# Study Problems: Antibody Mutations Against a Bacterial Transcriptional Regulator

The target is a helix-turn-helix transcriptional regulator from Blautia, possibly one domain of it: MKPLPEESKRLNKRLQTFRKEAHIQQQEMADYCGLSKNYLSAMERGINKCNAHVLISYARKLNVSLDKLTGLDSDKSEPEENIIPDLKTAISAMSHRDQEKLLEILHILNN

The starting design is an antibody Fv, a heavy-chain and a light-chain variable domain, each numbered sequentially: VH: QVQLQESGAEVMKPGASVKISCKATGYSITTDAMEWMKQRPGGGLEYIGEIFVLFGKAYYNEKFKGKATFTADTSSNTAYMQLSSLTSEDSAVYYCARDEDDALYWGQGTTLTVSS VL: DIELTQSPATLSVTPGDSVSLSCRASQSIDDDLHWYQQKSHEPPRLLIKYATELESGIPSRFSGSGSGTDFTLSINSVETEDFGMYFCGQSDGGLRTFGGGTKLEIK

Modelled complex:
Amino acid sequence: MKPLPEESKRLNKRLQTFRKEAHIQQQEMADYCGLSKNYLSAMERGINKCNAHVLISYARKLNVSLDKLTGLDSDKSEPEENIIPDLKTAISAMSHRDQEKLLEILHILNN
Amino acid sequence: QVQLQESGAEVMKPGASVKISCKATGYSITTDAMEWMKQRPGGGLEYIGEIFVLFGKAYYNEKFKGKATFTADTSSNTAYMQLSSLTSEDSAVYYCARDEDDALYWGQGTTLTVSS
Amino acid sequence: DIELTQSPATLSVTPGDSVSLSCRASQSIDDDLHWYQQKSHEPPRLLIKYATELESGIPSRFSGSGSGTDFTLSINSVETEDFGMYFCGQSDGGLRTFGGGTKLEIK
């Protein structure tokens, strides 16, 4: 039995706080994630891992962006550098088809 | 050590307002919801509501809407509950509690007496 | 609202006795039931979380059992410091509710 890193525990606690603020019960969230209630409870308490599927499921169910859910957004404190120009450069190198797919993914994450 | 320290006992007249403070030490009040409970003489416990300080959002038991208002000050790590338009029915002990993983960790309580 | 019914209302015992306190929920709340002790003029103190998990620093003579609708707090060999009120509280519903309490008193 390996303890989770402290950063992972903080993420899982943050997921719990977002779920509770939205007034979604653990059983309802667990059903949405395809998890047992016991697994989800242990995950939020920092015992079980949160994989990418579960993280995305929280973002979708709660209708919040991944940046806000993880705390990596700029609403706390502006990063010293703005990453928007770097993102624009990377996206500009993509095909139009791939840009459209990315935009669709972003709409799902933000809604 | 995690602790919640509430403000001292209050004696108030009907119609007044009172603001009870709950200062947290040992953790940040942005981590978990801060909940508020009322306990009347006779011992029954009632949930008043909660504040999610991270979101700046408060939620109230319908019974207490318009009676209670929650605020917080992150710089002092302190939550507040204001009770308005006081009546004798508001005489009770009021608790703040940290909602850590659905279990409650309680402050020492604030006794409020409303009398003419 | 999820109603919690505690029984008995009062339980008179002698130190050294073993006792069980009941909490019944009006609908299934899985294991989202927590037990609190409240001594005279003190705030409630968490004893058991999630029906069965003993809180750190609580004596091992306390234990919890049950799930769904029927829950029990057990005290093996009651000590004089255990007298007081015991409340169950649930966290499964949208609105937190508490039982009416069981008073544990000296016979």

Every structure and every binding effect described here is computed, not measured.

1. Problem: The starting design is the first baseline. A double mutant changes heavy-chain Ala33 to Ile and heavy-chain Asp102 to Ser. Ala33, in CDR-H1, has no steady contact with the target. Asp102, in CDR-H3, forms a salt bridge with target Lys20. Does the pair help?
Solution: No. The mutant is predicted to be strongly deleterious, and the baseline stays. Neither new side chain settles into a clear modelled position, so there are no new contacts to read. Serine carries no charge to pair with Lys20, which may contribute, but this mutant cannot separate the two mutations.

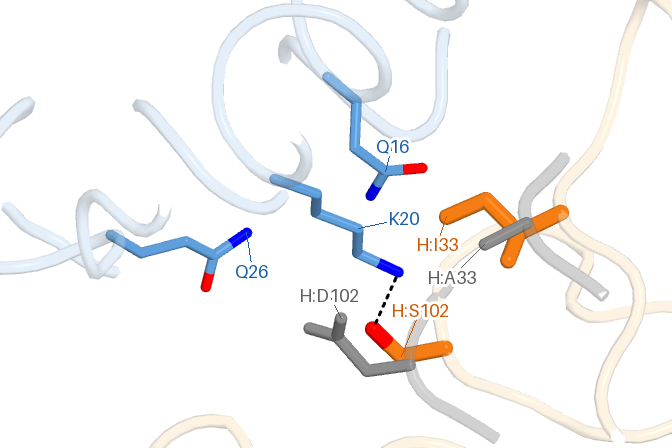
Close-up of heavy-chain Asp102 to Ser and Ala33 to Ile, with old side chains in gray, new ones in orange, and target residues Gln16, Lys20 and Gln26 in blue. Throughout, dashed lines are the polar contacts of just the one model drawn; some don't hold up in repeat predictions, and the text doesn't count them.

2. Problem: Now heavy-chain Asp102 to Ser is made alone on the same baseline. The aspartate's salt bridge with target Lys20 is again at stake. What happens when Ala33 is left untouched?
Solution: The mutant is far less likely to bind, by the model, so the baseline is unchanged. Ser102 has no reliable placement. Because this is a single mutation, the predicted loss belongs to position 102 itself. The likely reason is charge: serine is small and polar, but it cannot replace a negative group facing a lysine.

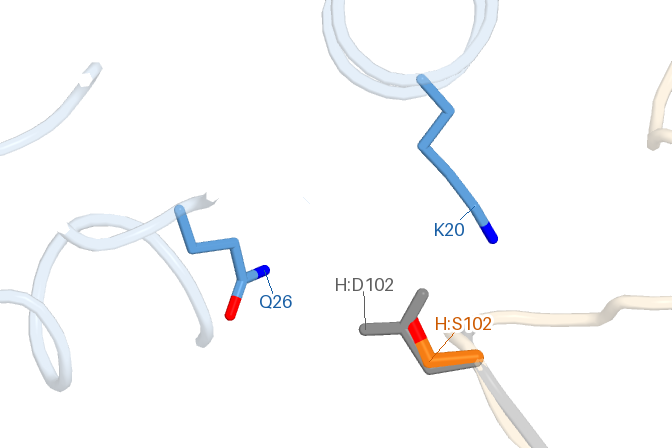
Close-up of heavy-chain Asp102 to Ser, laid onto the earlier design's pose, with target residues Lys20 and Gln26.

3. Problem: Heavy-chain Glu50 to Arg reverses a charge in CDR-H2. In the baseline, Glu50 only grazes target His23. Does the reversal matter?
Solution: Hardly. The mutation is predicted to be neutral, and the baseline is kept. Arg50 makes only slight contact with target Lys20 and His23, while light-chain Arg96 now lies near Lys20, positive beside positive. A residue that contributes little contact before and after is probably one whose identity counts for little here.

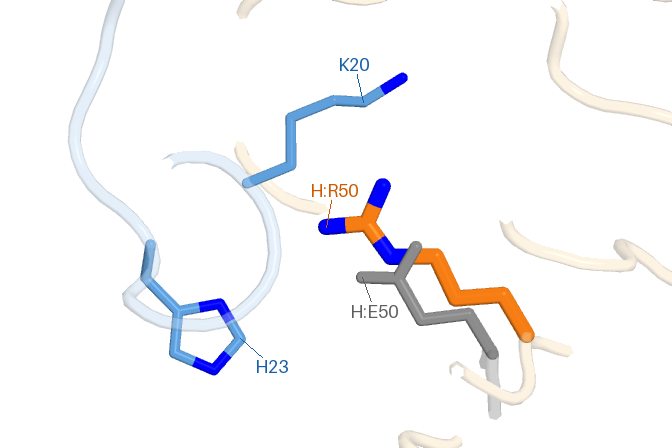
Close-up of heavy-chain Glu50 to Arg, with target residues Lys20 and His23.

4. Problem: Two heavy-chain mutations come together: Phe52 to Tyr in CDR-H2 and Asp102 to Gly in CDR-H3. Phe52 packs against target Lys20 and Glu21, and Asp102 holds its salt bridge with Lys20. Can the mutant keep its grip on this patch?
Solution: It is predicted to weaken binding greatly, and the baseline remains. The model gives neither Tyr52 nor Gly102 a dependable position. Glycine has no side chain to offer Lys20, a plausible source of trouble given what serine does at 102. The effect of tyrosine at 52 stays unknown, since it is never seen apart from the glycine.

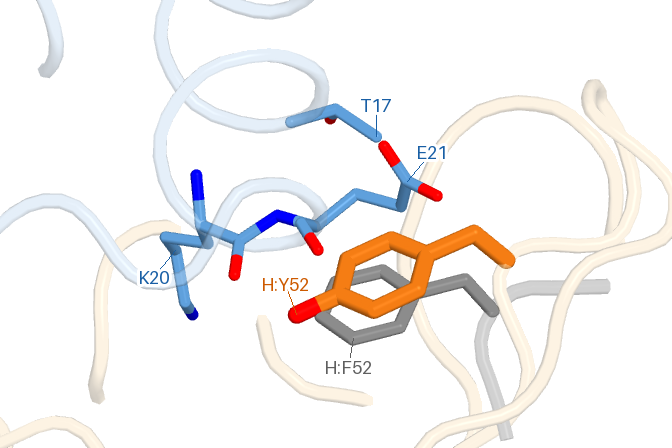
Close-up of heavy-chain Phe52 to Tyr, with target residues Thr17, Lys20 and Glu21.

5. Problem: Heavy-chain Asp101 to Leu swaps a charged CDR-H3 residue for a greasy one. Asp101 has a salt bridge with target Lys13, a hydrogen bond to target Gln16, and packing against target Arg45. Is giving up the polar contacts too costly?
Solution: Apparently not. The mutant is more likely to bind, by the model, and becomes the new baseline. Leu101 packs against target Lys13 and Arg45. Nearby, heavy-chain Phe52 gains packing on target Thr17 and Leu54 on target Phe18, while Thr31 loses its packing on Lys13 and Phe55 its packing on Thr17. Heavy-chain Arg98 also comes close to Lys13, an unfavorable pairing of like charges. One possible reason for the net gain is that leucine can rest against the carbon-rich stretches of the lysine and arginine side chains.

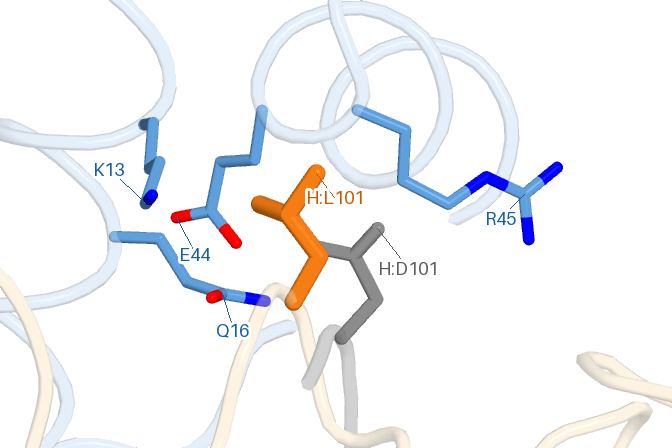
Close-up of heavy-chain Asp101 to Leu, with target residues Lys13, Gln16, Glu44 and Arg45.

6. Problem: On the Leu101 baseline, a double mutant combines heavy-chain Tyr59 to Phe in CDR-H2 with light-chain Asp31 to Arg in CDR-L1. The side chain of Tyr59 hydrogen-bonds to target Glu21, including its backbone, and packs on target His23. Asp31 forms a salt bridge with target Arg45. What is the combined effect?
Solution: The pair is predicted to be deleterious, so Leu101 alone carries on as the baseline. Neither replacement has a trustworthy modelled position. Phenylalanine lacks the hydroxyl needed for tyrosine's hydrogen bonds, and arginine would put a positive charge where a negative one faced Arg45. Either could be responsible; the test does not say which.

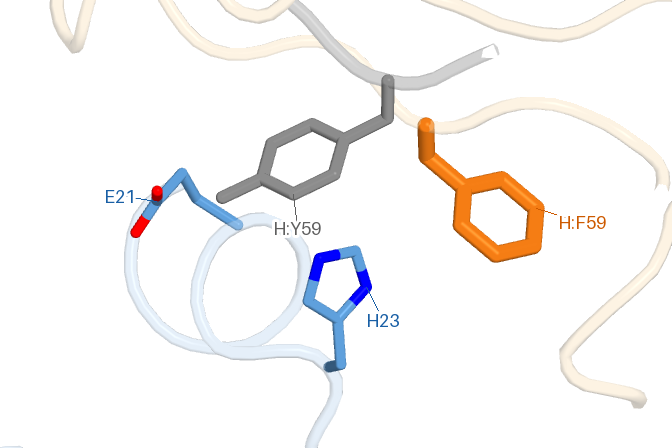
Close-up of heavy-chain Tyr59 to Phe, with target residues Glu21 and His23.

7. Problem: Heavy-chain Asp102 to Ser returns, this time on the Leu101 baseline. Here Asp102 has both a hydrogen bond to target Gln16 and a salt bridge with target Lys20. Does the new neighbor make serine acceptable?
Solution: No, although the predicted loss is less severe than on the starting design. The mutant is less likely to bind, by the model, and the baseline holds. This time Ser102 is placed clearly, with a hydrogen bond to Lys20. That contact is evidently not enough, probably because an uncharged hydrogen bond is a weaker match for lysine than a salt bridge.

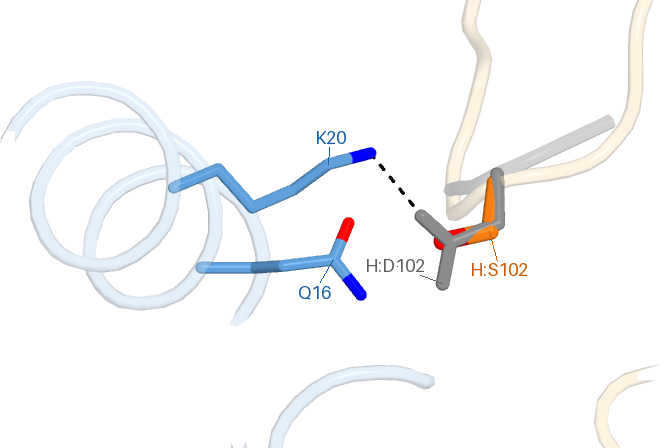
Close-up of heavy-chain Asp102 to Ser on the Leu101 design, with target residues Gln16 and Lys20.

8. Problem: Heavy-chain Leu54 to His, in CDR-H2, is joined by light-chain Tyr50 to Lys, in CDR-L2. Leu54 packs against target Phe18, and Tyr50 packs against target Arg45. How does the mutant fare?
Solution: Its predicted binding is much weaker, and the baseline does not move. Both new residues lack a clear modelled placement. Lysine would bring a positive charge toward Arg45, and histidine is more polar than the leucine that meets Phe18. Both are reasonable suspects, but the blame cannot be divided.

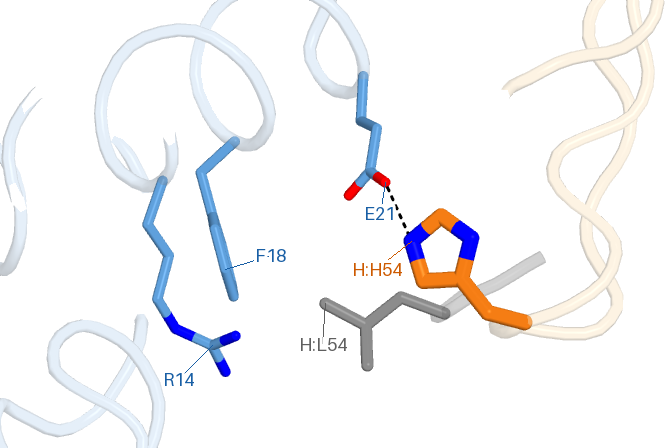
Close-up of heavy-chain Leu54 to His, with target residues Arg14, Phe18 and Glu21.

9. Problem: Heavy-chain Ala33 to Ile is now tried by itself, with Asp102 intact and Leu101 in place. Ala33 still has no steady contact with the target. Is there anything to gain from a larger side chain?
Solution: Yes. The mutation is predicted to be beneficial, and the baseline now carries Ile33 as well as Leu101. Ile33 packs on target Lys20, though Phe52 gives up its packing on target Thr17. The likely reason is size: isoleucine reaches a surface that alanine is too short to touch.

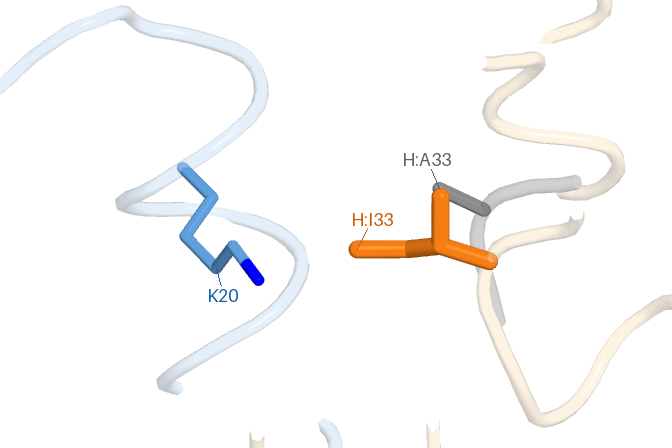
Close-up of heavy-chain Ala33 to Ile, with target residue Lys20.

10. Problem: Two CDR-H2 aromatics are replaced at once: heavy-chain Phe52 to Asn and Phe55 to Asn. Phe52 packs on target Lys20 and Glu21; Phe55 packs on target Phe18 and Glu21. Can polar side chains do this work?
Solution: The model says they cannot. The mutant is predicted to be severely deleterious, and the baseline is retained. Neither asparagine finds a convincing position. Asparagine is smaller and more polar than phenylalanine, so a loss of hydrophobic packing is the natural suspect, though the share due to each position is unresolved.

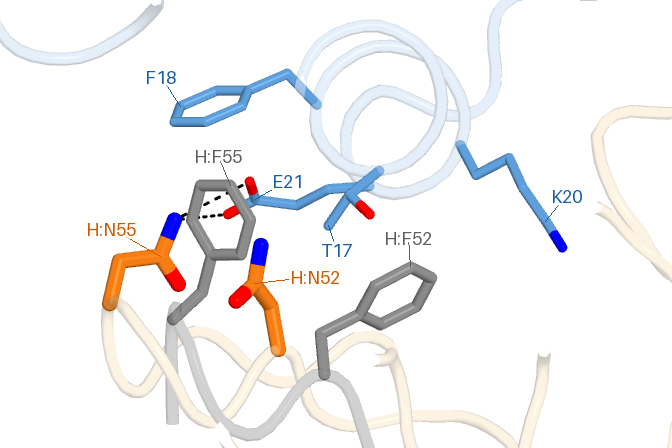
Close-up of heavy-chain Phe52 to Asn and Phe55 to Asn, with target residues Thr17, Phe18, Lys20 and Glu21.

11. Problem: Two side chains are trimmed: heavy-chain Leu54 to Ala and light-chain Tyr50 to Gly. As before, Leu54 packs on target Phe18 and Tyr50 on target Arg45. Does the interface tolerate the smaller residues?
Solution: Binding is predicted to weaken sharply, so the baseline stands. The model places neither residue with confidence. Both mutations remove bulk that had been packing on the target, which fits the result, but the contribution of each is unknown.

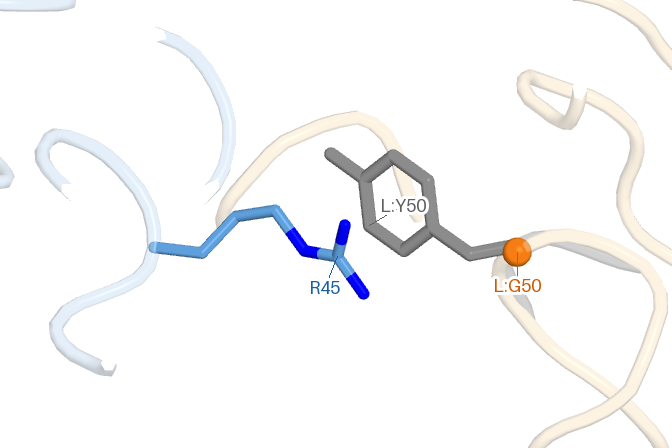
Close-up of light-chain Tyr50 to Gly, laid onto the earlier design's pose, with target residue Arg45.

12. Problem: Heavy-chain Thr31 to Glu, in CDR-H1, is paired with heavy-chain Phe55 to Leu, in CDR-H2. Thr31 makes only slight contact with target Lys13, while Phe55 packs on target Phe18 and Glu21. Does the pair improve matters?
Solution: It is predicted to strengthen binding, and both mutations join the baseline. Glu31 still makes only slight contact with Lys13, and Leu55 keeps the packing on Phe18 and Glu21. Heavy-chain Leu54 shifts its packing from Phe18 to target Arg14, and Lys57 now packs on Glu21. Leucine probably works at 55 because it is still hydrophobic, but the contacts do not show which mutation brings the gain.

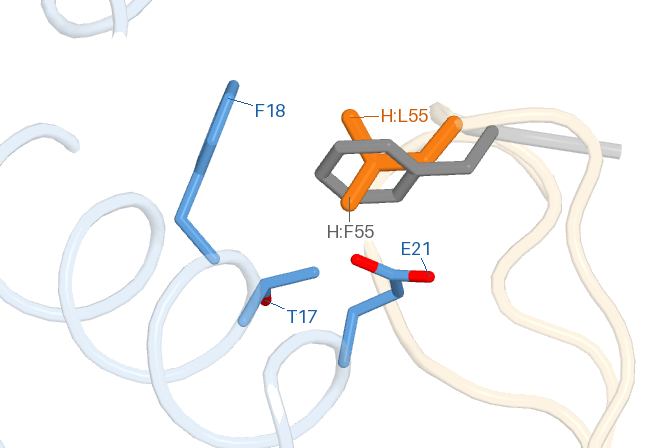
Close-up of heavy-chain Phe55 to Leu, with target residues Thr17, Phe18 and Glu21.

13. Problem: Two light-chain mutations arrive together: Tyr50 to His in CDR-L2 and Gly94 to Phe in CDR-L3. Tyr50 packs on target Arg45, and Gly94 just grazes target Gln25. What does the model make of them?
Solution: The mutant is more likely to bind, by the model, and is the new baseline. His50 keeps the packing on Arg45. Phe94 packs on target His23, Ile24 and Gln25, a loop that glycine had hardly used. Light-chain Asp32 gains a salt bridge with Arg45 as Glu53 loses its own. The added aromatic surface at 94 is a likely contributor, though the pair is not separated here.

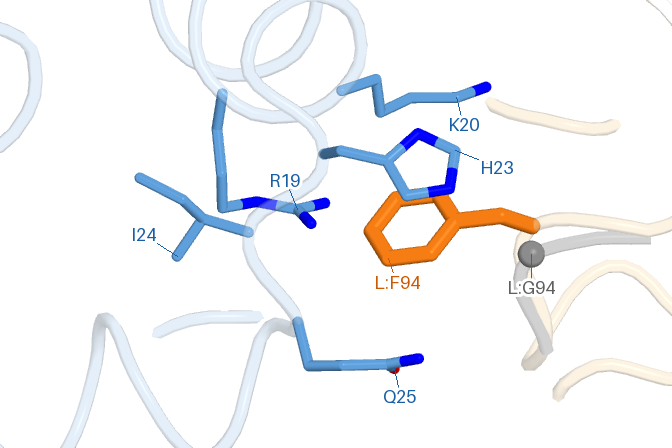
Close-up of light-chain Gly94 to Phe, with target residues Arg19, Lys20, His23, Ile24 and Gln25.

14. Problem: Heavy-chain Phe52 to Leu is a single mutation from one hydrophobic residue to another. Phe52 packs on target Lys20 and Glu21. Is being hydrophobic sufficient at this position?
Solution: It seems not. The mutation is predicted to be highly deleterious, and the baseline survives. Leu52 packs on target Thr17 and Glu21 but no longer on Lys20. Leu54 also loses Arg14 and Leu55 loses Glu21, while light-chain Glu53 regains its salt bridge with Arg45. Leucine has no aromatic ring to lay against the lysine, which may be what is missed.

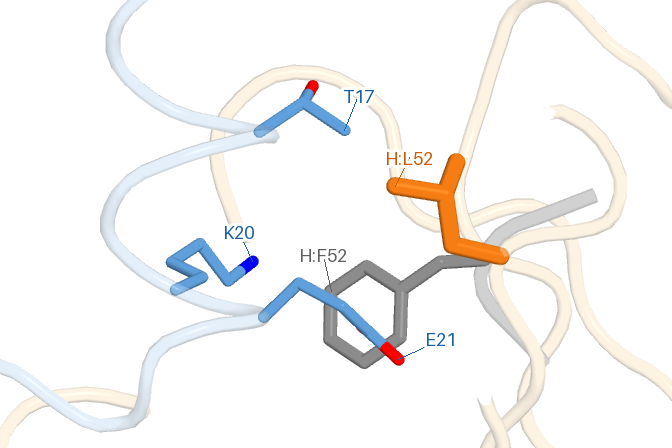
Close-up of heavy-chain Phe52 to Leu, with target residues Thr17, Lys20 and Glu21.

15. Problem: Light-chain Phe94 to Ala tests one of the recently added residues alone. Phe94 packs on target His23, Ile24 and Gln25. What is lost without the ring?
Solution: The mutant is predicted to bind less well, and Phe94 stays in the baseline. Ala94 has no steady contact with the target. Its small methyl group probably cannot cover the loop surface that phenylalanine reaches.

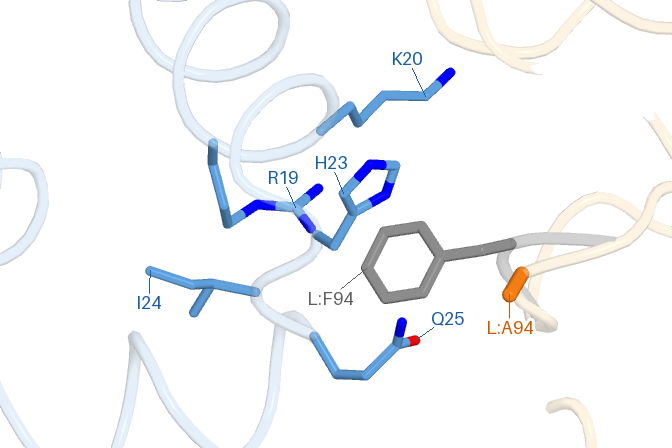
Close-up of light-chain Phe94 to Ala, with target residues Arg19, Lys20, His23, Ile24 and Gln25.

16. Problem: Heavy-chain Tyr59 to Phe reappears, now with heavy-chain Glu100 to Asp in CDR-H3. In this baseline Tyr59 packs on target His23, and Glu100 forms a salt bridge with target Lys13. Are two such conservative mutations harmless?
Solution: Far from it: the mutant is much less likely to bind, by the model, and the baseline is not replaced. Neither new residue has a clear position. Aspartate keeps the charge of glutamate on a shorter side chain, so reach toward Lys13 may matter, but the two effects cannot be told apart.

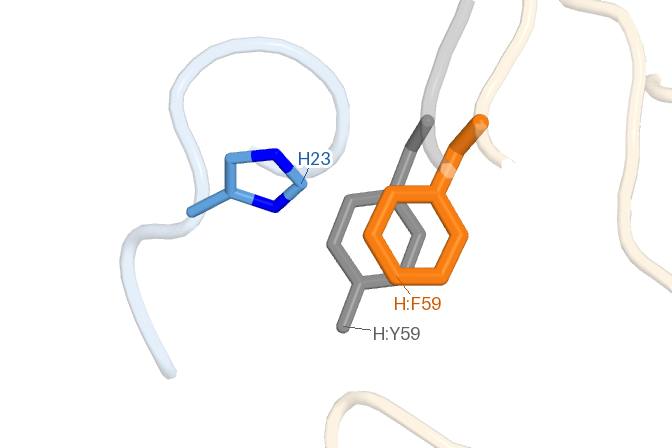
Close-up of heavy-chain Tyr59 to Phe, with target residue His23.

The overall best is therefore the mutant from problem 13, with heavy-chain Glu31, Ile33, Leu55 and Leu101 and light-chain His50 and Phe94. It is predicted to be far more likely to bind than the starting design: VH: QVQLQESGAEVMKPGASVKISCKATGYSITEDIMEWMKQRPGGGLEYIGEIFVLLGKAYYNEKFKGKATFTADTSSNTAYMQLSSLTSEDSAVYYCARDELDALYWGQGTTLTVSS VL: DIELTQSPATLSVTPGDSVSLSCRASQSIDDDLHWYQQKSHEPPRLLIKHATELESGIPSRFSGSGSGTDFTLSINSVETEDFGMYFCGQSDGFLRTFGGGTKLEIK

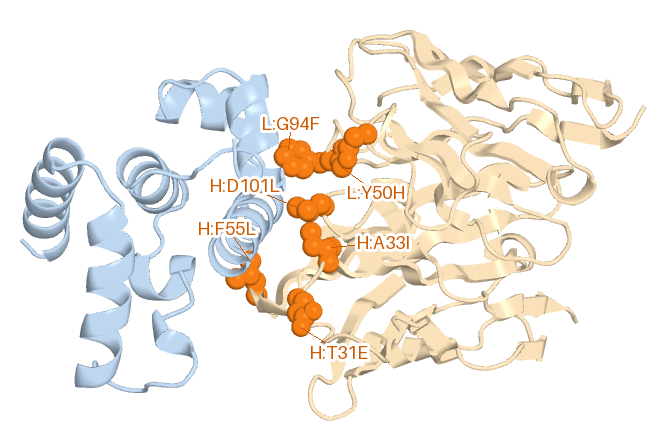
The whole final complex, with the target in pale blue, the binder in pale orange, and side chains that differ from the start as orange spheres.

What this target wants from a binder, as the predictions see it, is negative charge set among well-placed hydrophobic groups. Its surface is rich in lysine and arginine. Heavy-chain Asp102, facing target Lys20, is the clearest case: serine fails there alone on two baselines. Heavy-chain Asp32, Asp99 and Glu100 and light-chain Asp30, Asp31, Asp32 and Asp92 also make salt bridges in the final model, though none of these is tested alone.

Charge is not the answer everywhere. The predictions favor leucine over aspartate at heavy-chain 101, and isoleucine at 33 when Asp102 is kept. Heavy-chain 52 favors phenylalanine, since even leucine fails alone. Position 55 accepts leucine, while asparagine is tested only alongside a mutation at 52. Light-chain 94 favors a large aromatic that can cover the target's His23 to Gln25 loop.

Other lessons are less certain. Keeping heavy-chain Leu54 and Tyr59 looks prudent, but their replacements were always paired with others. Histidine at light-chain 50 appears in a favorable pair, lysine and glycine only in unfavorable ones. The predictions advise against removing Asp102's charge, shrinking Phe94, or replacing Phe52.